The surface this nanobody covers on its target, a DUF1659 domain-containing protein from Bacillaceae, consists of one face of a helix, neighbouring strand residues and the loop between them. All structures and outcomes here are model predictions, not experimental results.

Target: MAQSLIQQSQLRLVFEVGTDEAGKPMYRRKSFNNMKVTATPEQLLAVSQALASLQTYPLAQIERSDMHFITN

Starting nanobody: QVQLQESGGGLVQAGGSLRLSCAASGRTSDIFWVGWYRQAPGKERELVATIVIDLLDDYADSVRGRFTIARDNAKNTVYLQMNSLNPEDTAVYYCNAASLSPRSGKTSSYWGQGTQVTVSS

Modelled complex:
């Protein structure tokens, strides 16, 4: 009987850190591993906005990435 | 309104262990983030471990598997357990905490004075 078991949950913040010579936005991504699987979108939004306010680059995107292990 | 006091640094031989403490006092109830940073001579300060209270922890690749961050909620203290130390870990280690005011939504950031860790070969 196959099961899907969560292996890792990761929070990713994407910041716009400038523009290149062609005028395209440049981004820096900051990732946090070992996020609790029970984290809610509301908690993640609040924490990400609070973390973004500790520095000056605009927060462009908040991402959640879940990796699952498929097993018997 | 928050004061941070690091302790636990010192001289240790390569392969050894140390546990750093970051004790918070003052208006600590709104702290949501604690990070350990380090700065070696001539280098930029780098984040090595972080904890978002009750939500997540994370580590720099250079210390992953060797360092562990944990919080003792009852004592408003965050620990950094450092194992398998090598001379490249030599630096001043700083504790940083951030709080979020529920009234204003404004964040504030606080730093400790730093504690020296020296790893001899």

Numbering is sequential along each chain, not by an antibody scheme. Mutations are always in the binder, and each mutant is compared with the parent, the best design so far.

Is D54R+T107L a gain, a loss or neutral for binding?

Prediction: Loss. In the parent, CDR2 Asp54 makes a backbone hydrogen bond to target Lys36, and CDR3 Thr107 hydrogen-bonds to target Ser53. The mutant has no reliable pose. Arginine may repel the lysine, and leucine lacks threonine's hydroxyl.

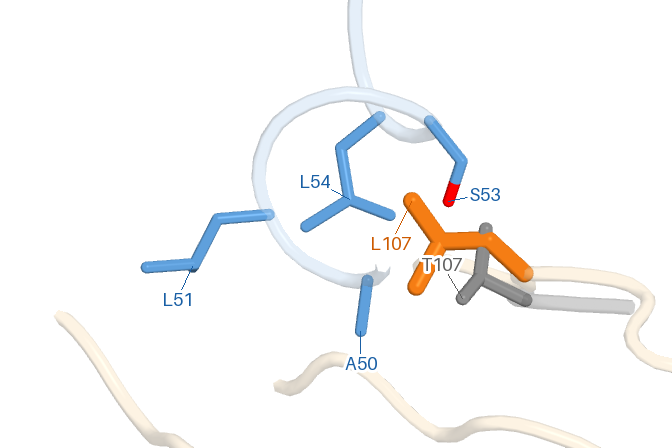
T107L overlaid on the parent's pose near target Ala50 and Ser53, with the old side chain gray, the new orange and the target blue. Each close-up shows one of several predicted models, with close polar atoms joined by dashes; the text follows the consensus of the predictions, so the two can differ.

Up, down or flat: binding after V52L+D57T+S104T?

Prediction: Sharply down. In the parent's CDR2, Val52 touches target Val47 and Asp57 hydrogen-bonds to target Asn34, while CDR3 Ser104 has no steady contact. The mutant's placement is uncertain, so contacts cannot identify the cause.

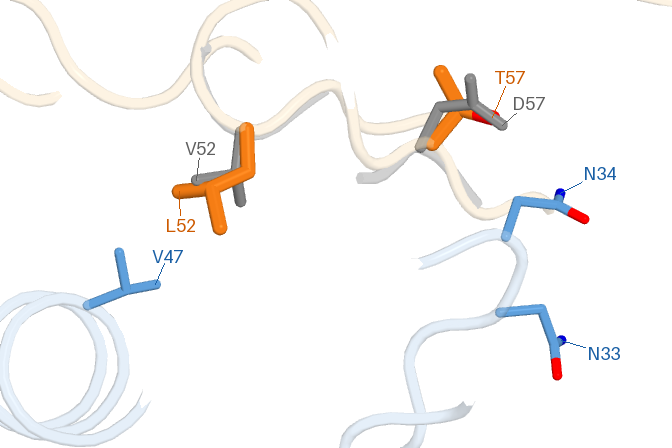
V52L+D57T overlaid on the parent's pose near target Asn34 and Val47.

Does F32M+T50S+A98N bind at least as well as the parent?

Prediction: No, it falls far short, with no dependable pose. CDR1 Phe32 and CDR3 Ala98 normally cover target Ala50, Leu51 and Leu54, and CDR2 Thr50 meets target Phe32. Losing a ring and adding a polar amide probably suits this greasy surface poorly.

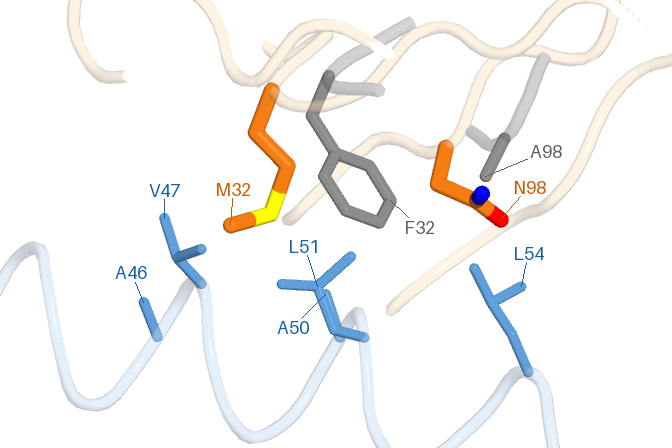
F32M+A98N beside target Ala50, Leu51 and Leu54.

Gain, loss or neutral: which label fits T50V+V52W?

Prediction: Loss. The parent's contacts with target Phe32 and Val47 give way to an uncertain pose. Valine is about threonine's size, but tryptophan may be too bulky for position 52.

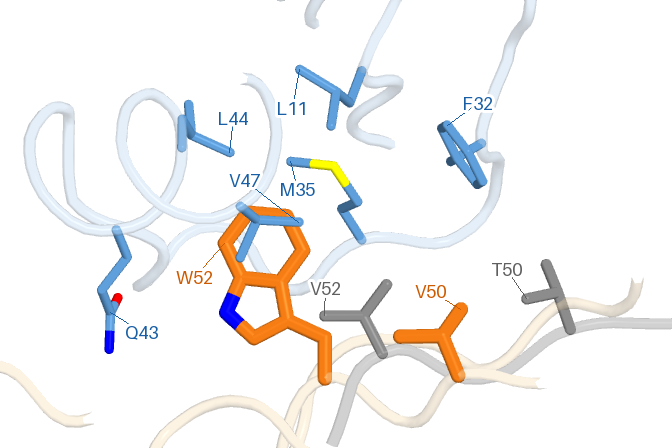
T50V+V52W near target Phe32 and Val47.

Does W33Y+D57T+L100R send binding up, down or nowhere?

Prediction: Up, and this mutant becomes the parent. CDR1 Tyr33 meets target Leu54, where tryptophan touched target Phe32 and Leu51. Thr57 pairs backbone to backbone with target Asn34. CDR3 Arg100 lies against target Ser53, where leucine only grazed target Ala50. The exposed helix edge plausibly suits a long polar side chain, though no mutation can be credited alone.

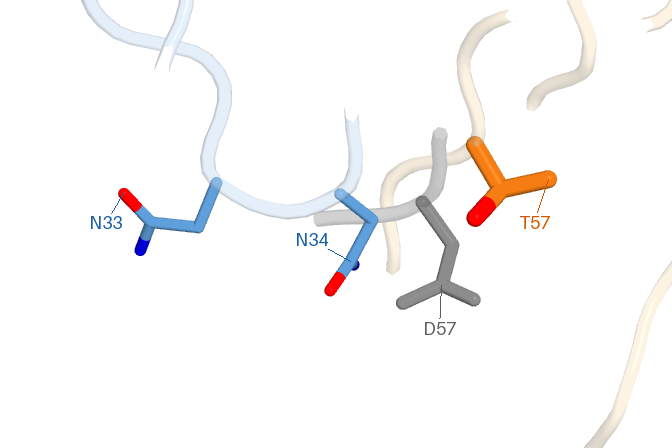
D57T beside target Asn33 and Asn34.

The bar is the parent's binding. Does Y33I+V52W+L55G clear it?

Prediction: No, it falls far short and has no trustworthy pose. The Tyr33 ring disappears and tryptophan again replaces Val52. Glycine removes CDR2 Leu55's side chain, which touches target Met35, Lys36, Gln43 and Val47, probably leaving a gap.

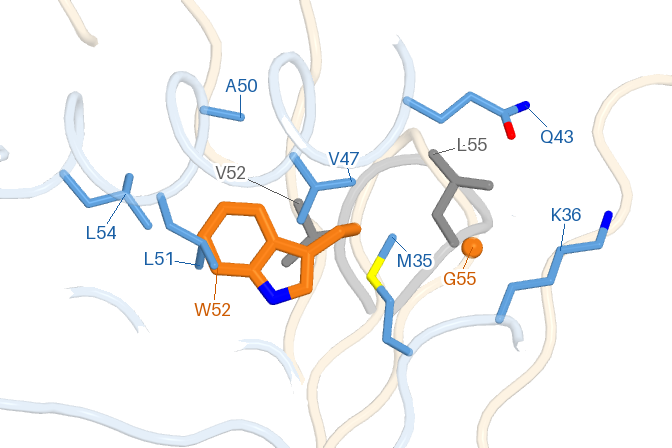
V52W+L55G overlaid on the parent's pose near target Met35, Gln43 and Val47.

Label L56Y+T57H as a gain, a loss or neutral.

Prediction: Loss. CDR2 Tyr56 keeps leucine's contacts with target Phe32 and Met35 but trades target Val47 for Asn33. His57 loses threonine's hydrogen bonds to target Asn34, suggesting that the two rings disturb the backbone pairing.

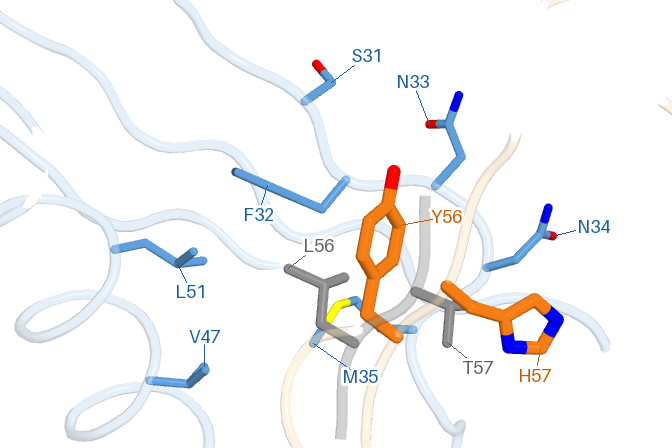
L56Y+T57H near target Phe32, Asn34 and Met35.

Is binding up, down or flat with I53L+L56G+S99T?

Prediction: Flat, so the parent stays. In CDR2, Leu53 loses isoleucine's contacts with target Ala46 and Val47, and Gly56 merely brushes the target loop. CDR3 position 99 still makes no steady contact. The pose shifts, bringing binder Phe32 and Tyr33 from target Leu54 onto Leu51, which may compensate.

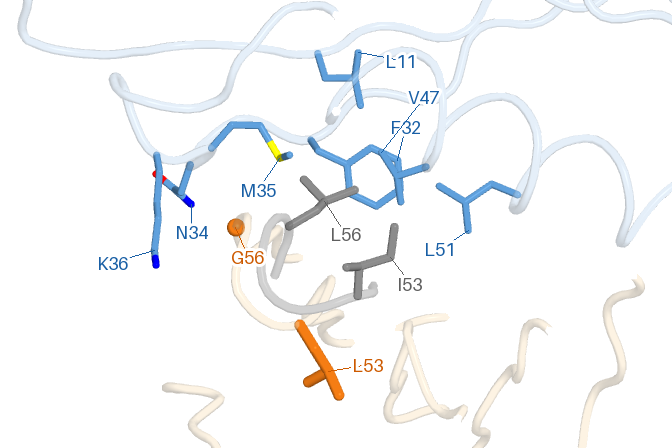
I53L+L56G near target Met35 and Val47.

Does I53T+L56G+R100G at least match the parent?

Prediction: No, it falls far below, without a convincing pose. Ile53, Leu56 and Arg100 all touch the target helix in the parent. Since the previous mutant tolerates Gly56, polar Thr53, the missing arginine or the combination may be responsible.

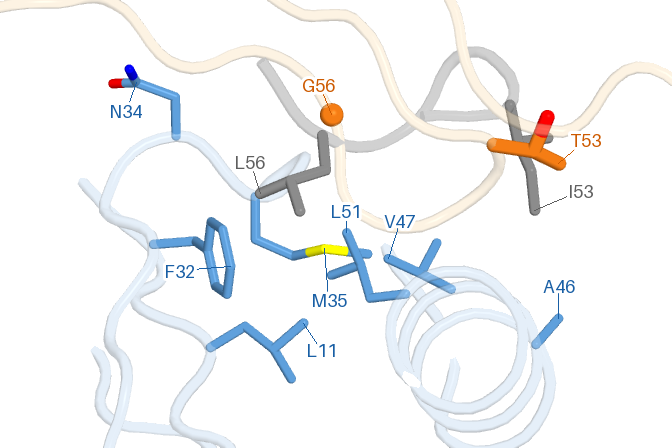
I53T+L56G overlaid on the parent's pose near target Met35, Ala46 and Val47.

Does D58S+Y59F+R100F count as a gain, a loss or neutral?

Prediction: A large loss. In CDR2, Ser58 still touches target Phe32, and position 59 still skims target Asn34. Phe100 loses arginine's contact with target Ser53, and Thr57 loses a hydrogen bond to target Asn34. A new salt bridge from Asp54 to target Lys36 apparently cannot compensate.

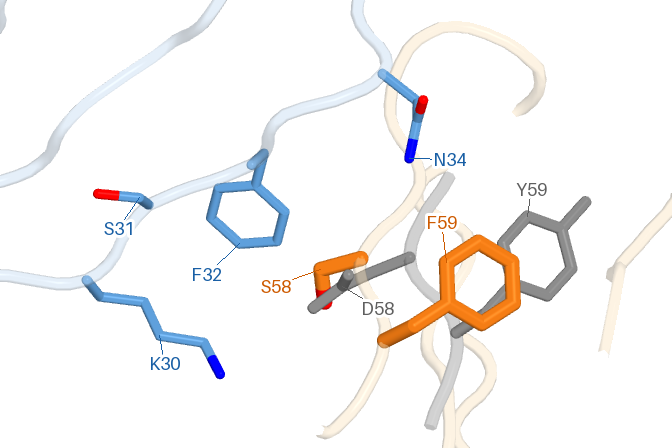
D58S+Y59F near target Phe32 and Asn34.

Up, down or flat for Y33F+V52I+I53P?

Prediction: Down. Phe33 meets target Leu51 instead of Leu54, Ile52 keeps target Val47 but loses Leu51, and Pro53 leaves the helix. Thinner packing may outweigh Asp58's new salt bridge to target Lys30.

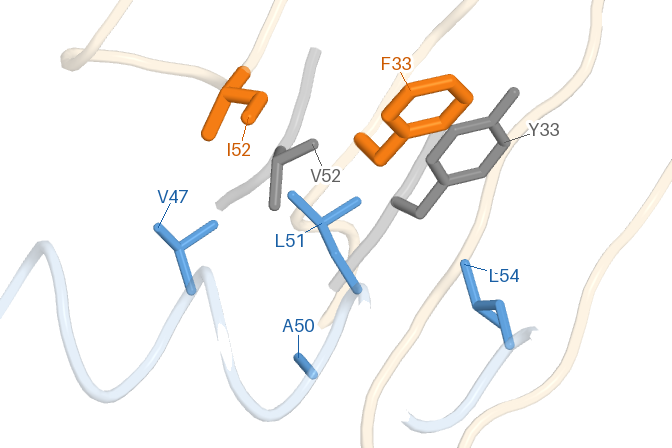
Y33F+V52I beside target Val47, Leu51 and Leu54.

Does D54Y+L55F+L56I bind well enough to equal the parent?

Prediction: No, it falls far short, and its pose is unresolved. In the parent this stretch runs along target Met35 and Lys36, with Leu55 pairing to the lysine's backbone. Two rings and a beta-branched residue may crowd that close approach.

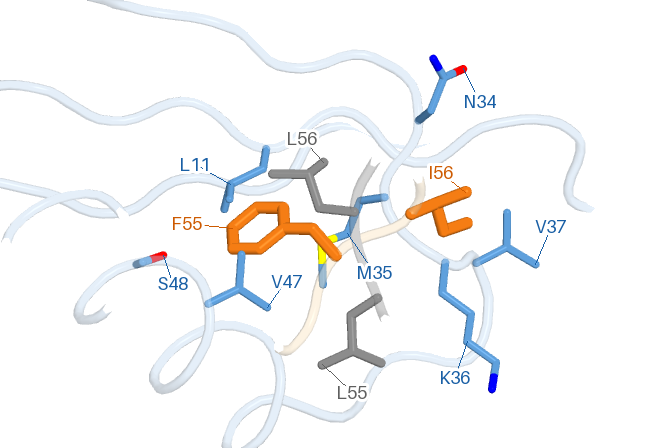
L55F+L56I overlaid on the parent's pose near target Met35, Lys36 and Val47.

Which label suits V52L+L56G+S109G: gain, loss or neutral?

Prediction: Gain, and all three mutations carry forward. The pose shifts, and Leu52 adds target Phe32 and Met35 to valine's contacts with target Val47 and Leu51. Gly56 gives up its predecessor's packing, while CDR3 Gly109 now grazes target Leu54. Leu52 seems to fill space vacated at 56, which could explain why the earlier mutant with both leucines fares badly.

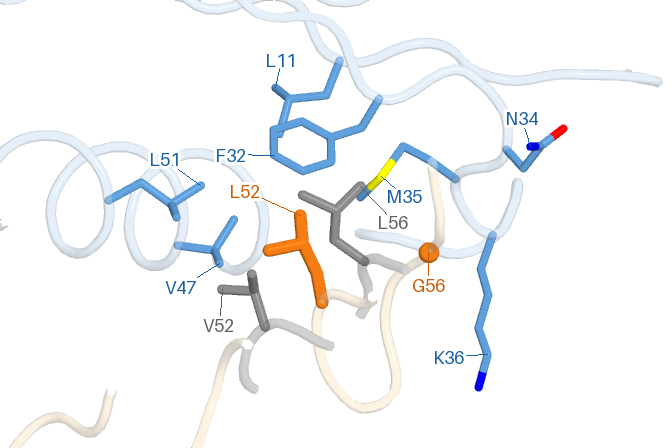
V52L+L56G near target Phe32, Met35, Val47 and Leu51.

After D54S+L55A+G56P, is binding up, down or flat?

Prediction: Sharply down, with no reliable pose. The parent's Asp54 and Leu55 both hydrogen-bond to target Lys36 through backbone atoms. Alanine probably cannot replace leucine against target Gln43 and Val47, and proline may distort the turn.

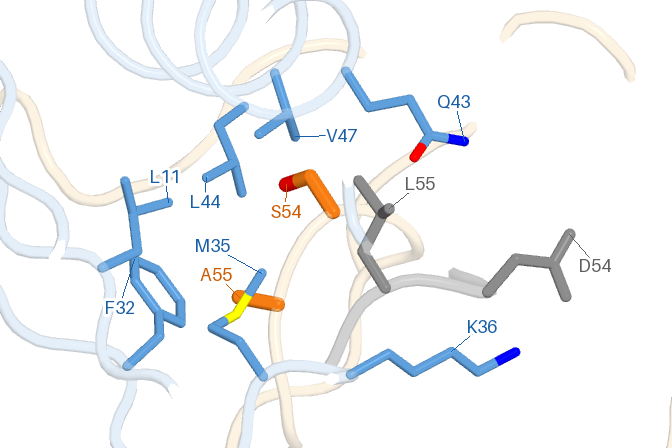
D54S+L55A overlaid on the parent's pose near target Lys36, Gln43 and Val47.

Does L55S+T107F meet the parent's standard of binding?

Prediction: No, it misses widely and cannot be placed with confidence. Serine removes Leu55's hydrophobic bulk. Phenylalanine replaces the threonine that bonds to target Ser53, and may crowd the helix.

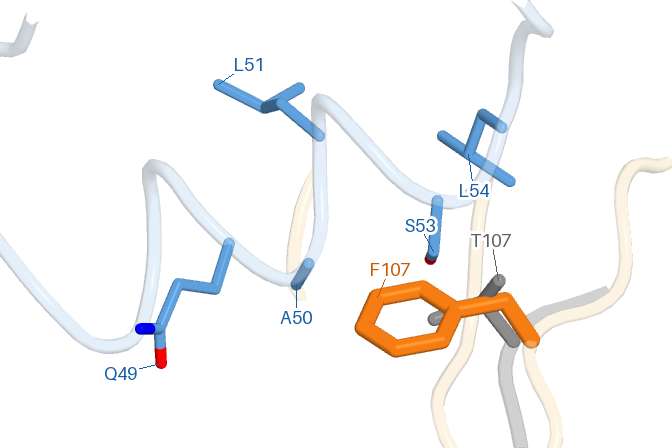
T107F overlaid on the parent's pose near target Ala50, Ser53 and Leu54.

Is T107G+S108T a gain, a loss or neutral?

Prediction: Gain, making this the parent. Gly107 sheds threonine's packing on target Ala50 and Leu54 and bonds to target Ser53 through its backbone. Position 108 still only brushes target Leu54. Binder Phe32 gains target Leu54 and Arg100 gains target Gln49 and Ser53, suggesting that CDR3 settles closer.

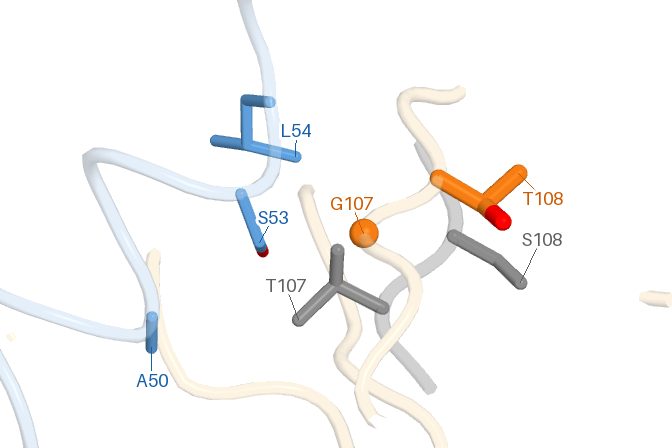
T107G+S108T beside target Ala50, Ser53 and Leu54.

Up, down or flat: binding with T50I+T57N+G107V?

Prediction: Sharply down. Ile50 packs more fully on target Phe32, and Asn57 keeps the pairing with target Asn34. Val107 touches the helix but loses the hydrogen bond to target Ser53. The contacts just gained by binder Phe32 and Arg100 vanish, as if valine props the loop away.

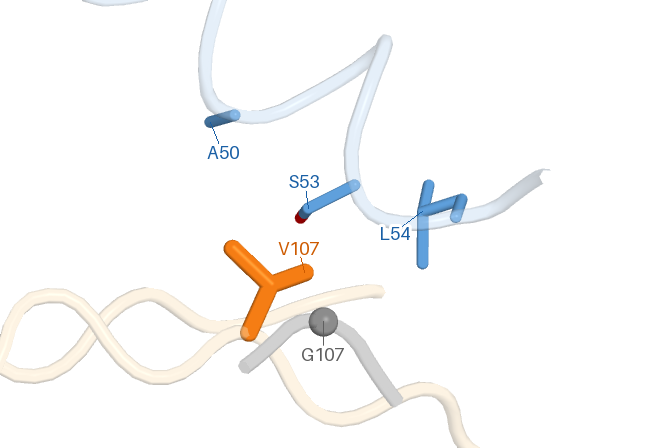
G107V beside target Ala50, Ser53 and Leu54.

Does F32I+R100K+G107K bind as well as the parent or better?

Prediction: No, it falls far short. Ile32 slides from target Leu51 and Leu54 toward Ala46 and Val47. Lys100 loses arginine's helix packing, and Lys107 loses the bond to target Ser53. Thr57 also unpairs from target Asn34, so the disruption seems to spread across the site.

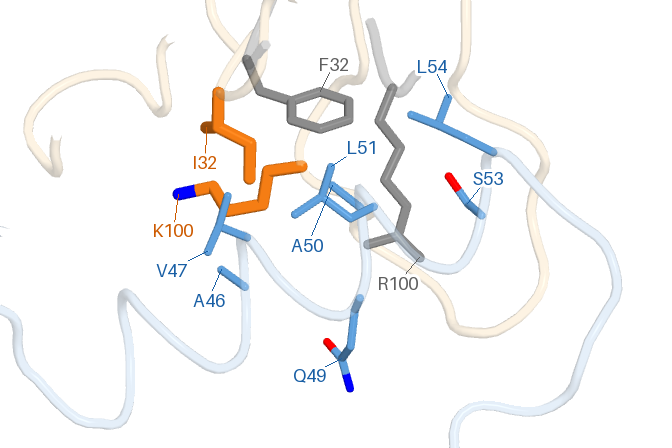
F32I+R100K along the target helix from Ala46 to Leu54.

Gain, loss or neutral for L52V+G56R?

Prediction: A large loss, with no dependable pose. Valine shortens the side chain that spans target Phe32, Met35, Val47 and Leu51. Because an earlier mutant tolerates Val52 with Gly56, a long, charged arginine beside this nonpolar patch is the likelier problem.

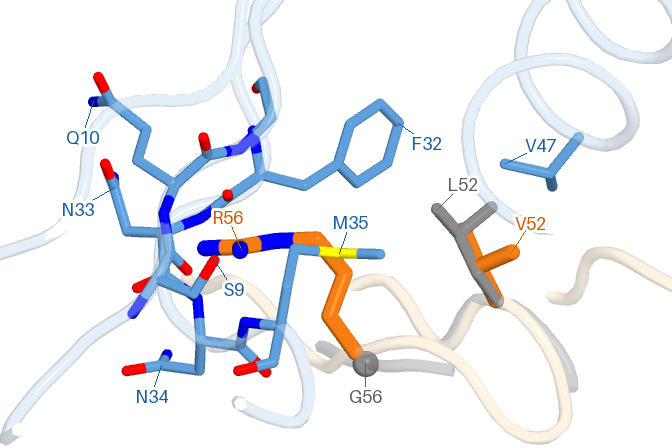
L52V+G56R overlaid on the parent's pose near target Phe32, Met35 and Val47.

The best design is W33Y+V52L+L56G+D57T+L100R+T107G+S108T+S109G, predicted to bind far better than the start, with a confidently modelled interface.

Final nanobody: QVQLQESGGGLVQAGGSLRLSCAASGRTSDIFYVGWYRQAPGKERELVATILIDLGTDYADSVRGRFTIARDNAKNTVYLQMNSLNPEDTAVYYCNAASRSPRSGKGTGYWGQGTQVTVSS

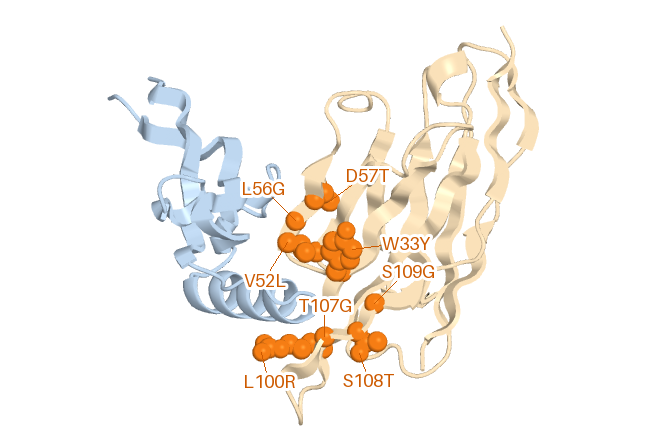
The final complex, with the target pale blue, the binder pale orange and mutated side chains as orange spheres.

For this target, the predictions favor hydrophobic cover over its Phe32, Met35, Val47, Leu51 and Leu54. The binder supplies aromatics at 32 and 33, leucines at 52 and 55, and a small alanine at 98, with glycine at 56 apparently making room for Leu52. Around that core, they favor backbone pairing from binder Leu55 and Thr57 to target Lys36 and Asn34, and Asp58 hydrogen-bonded to target Asn33. At the helix edge, they favor Arg100 along target Gln49, Ala50 and Ser53, and Gly107 bonding to that serine.

They disfavor tryptophan at 52, small residues at 55, rings or arginine at 56, replacing Phe32 or Arg100, and anything larger or greasier than threonine at 107. Every mutant combines several mutations, so these preferences remain inferences.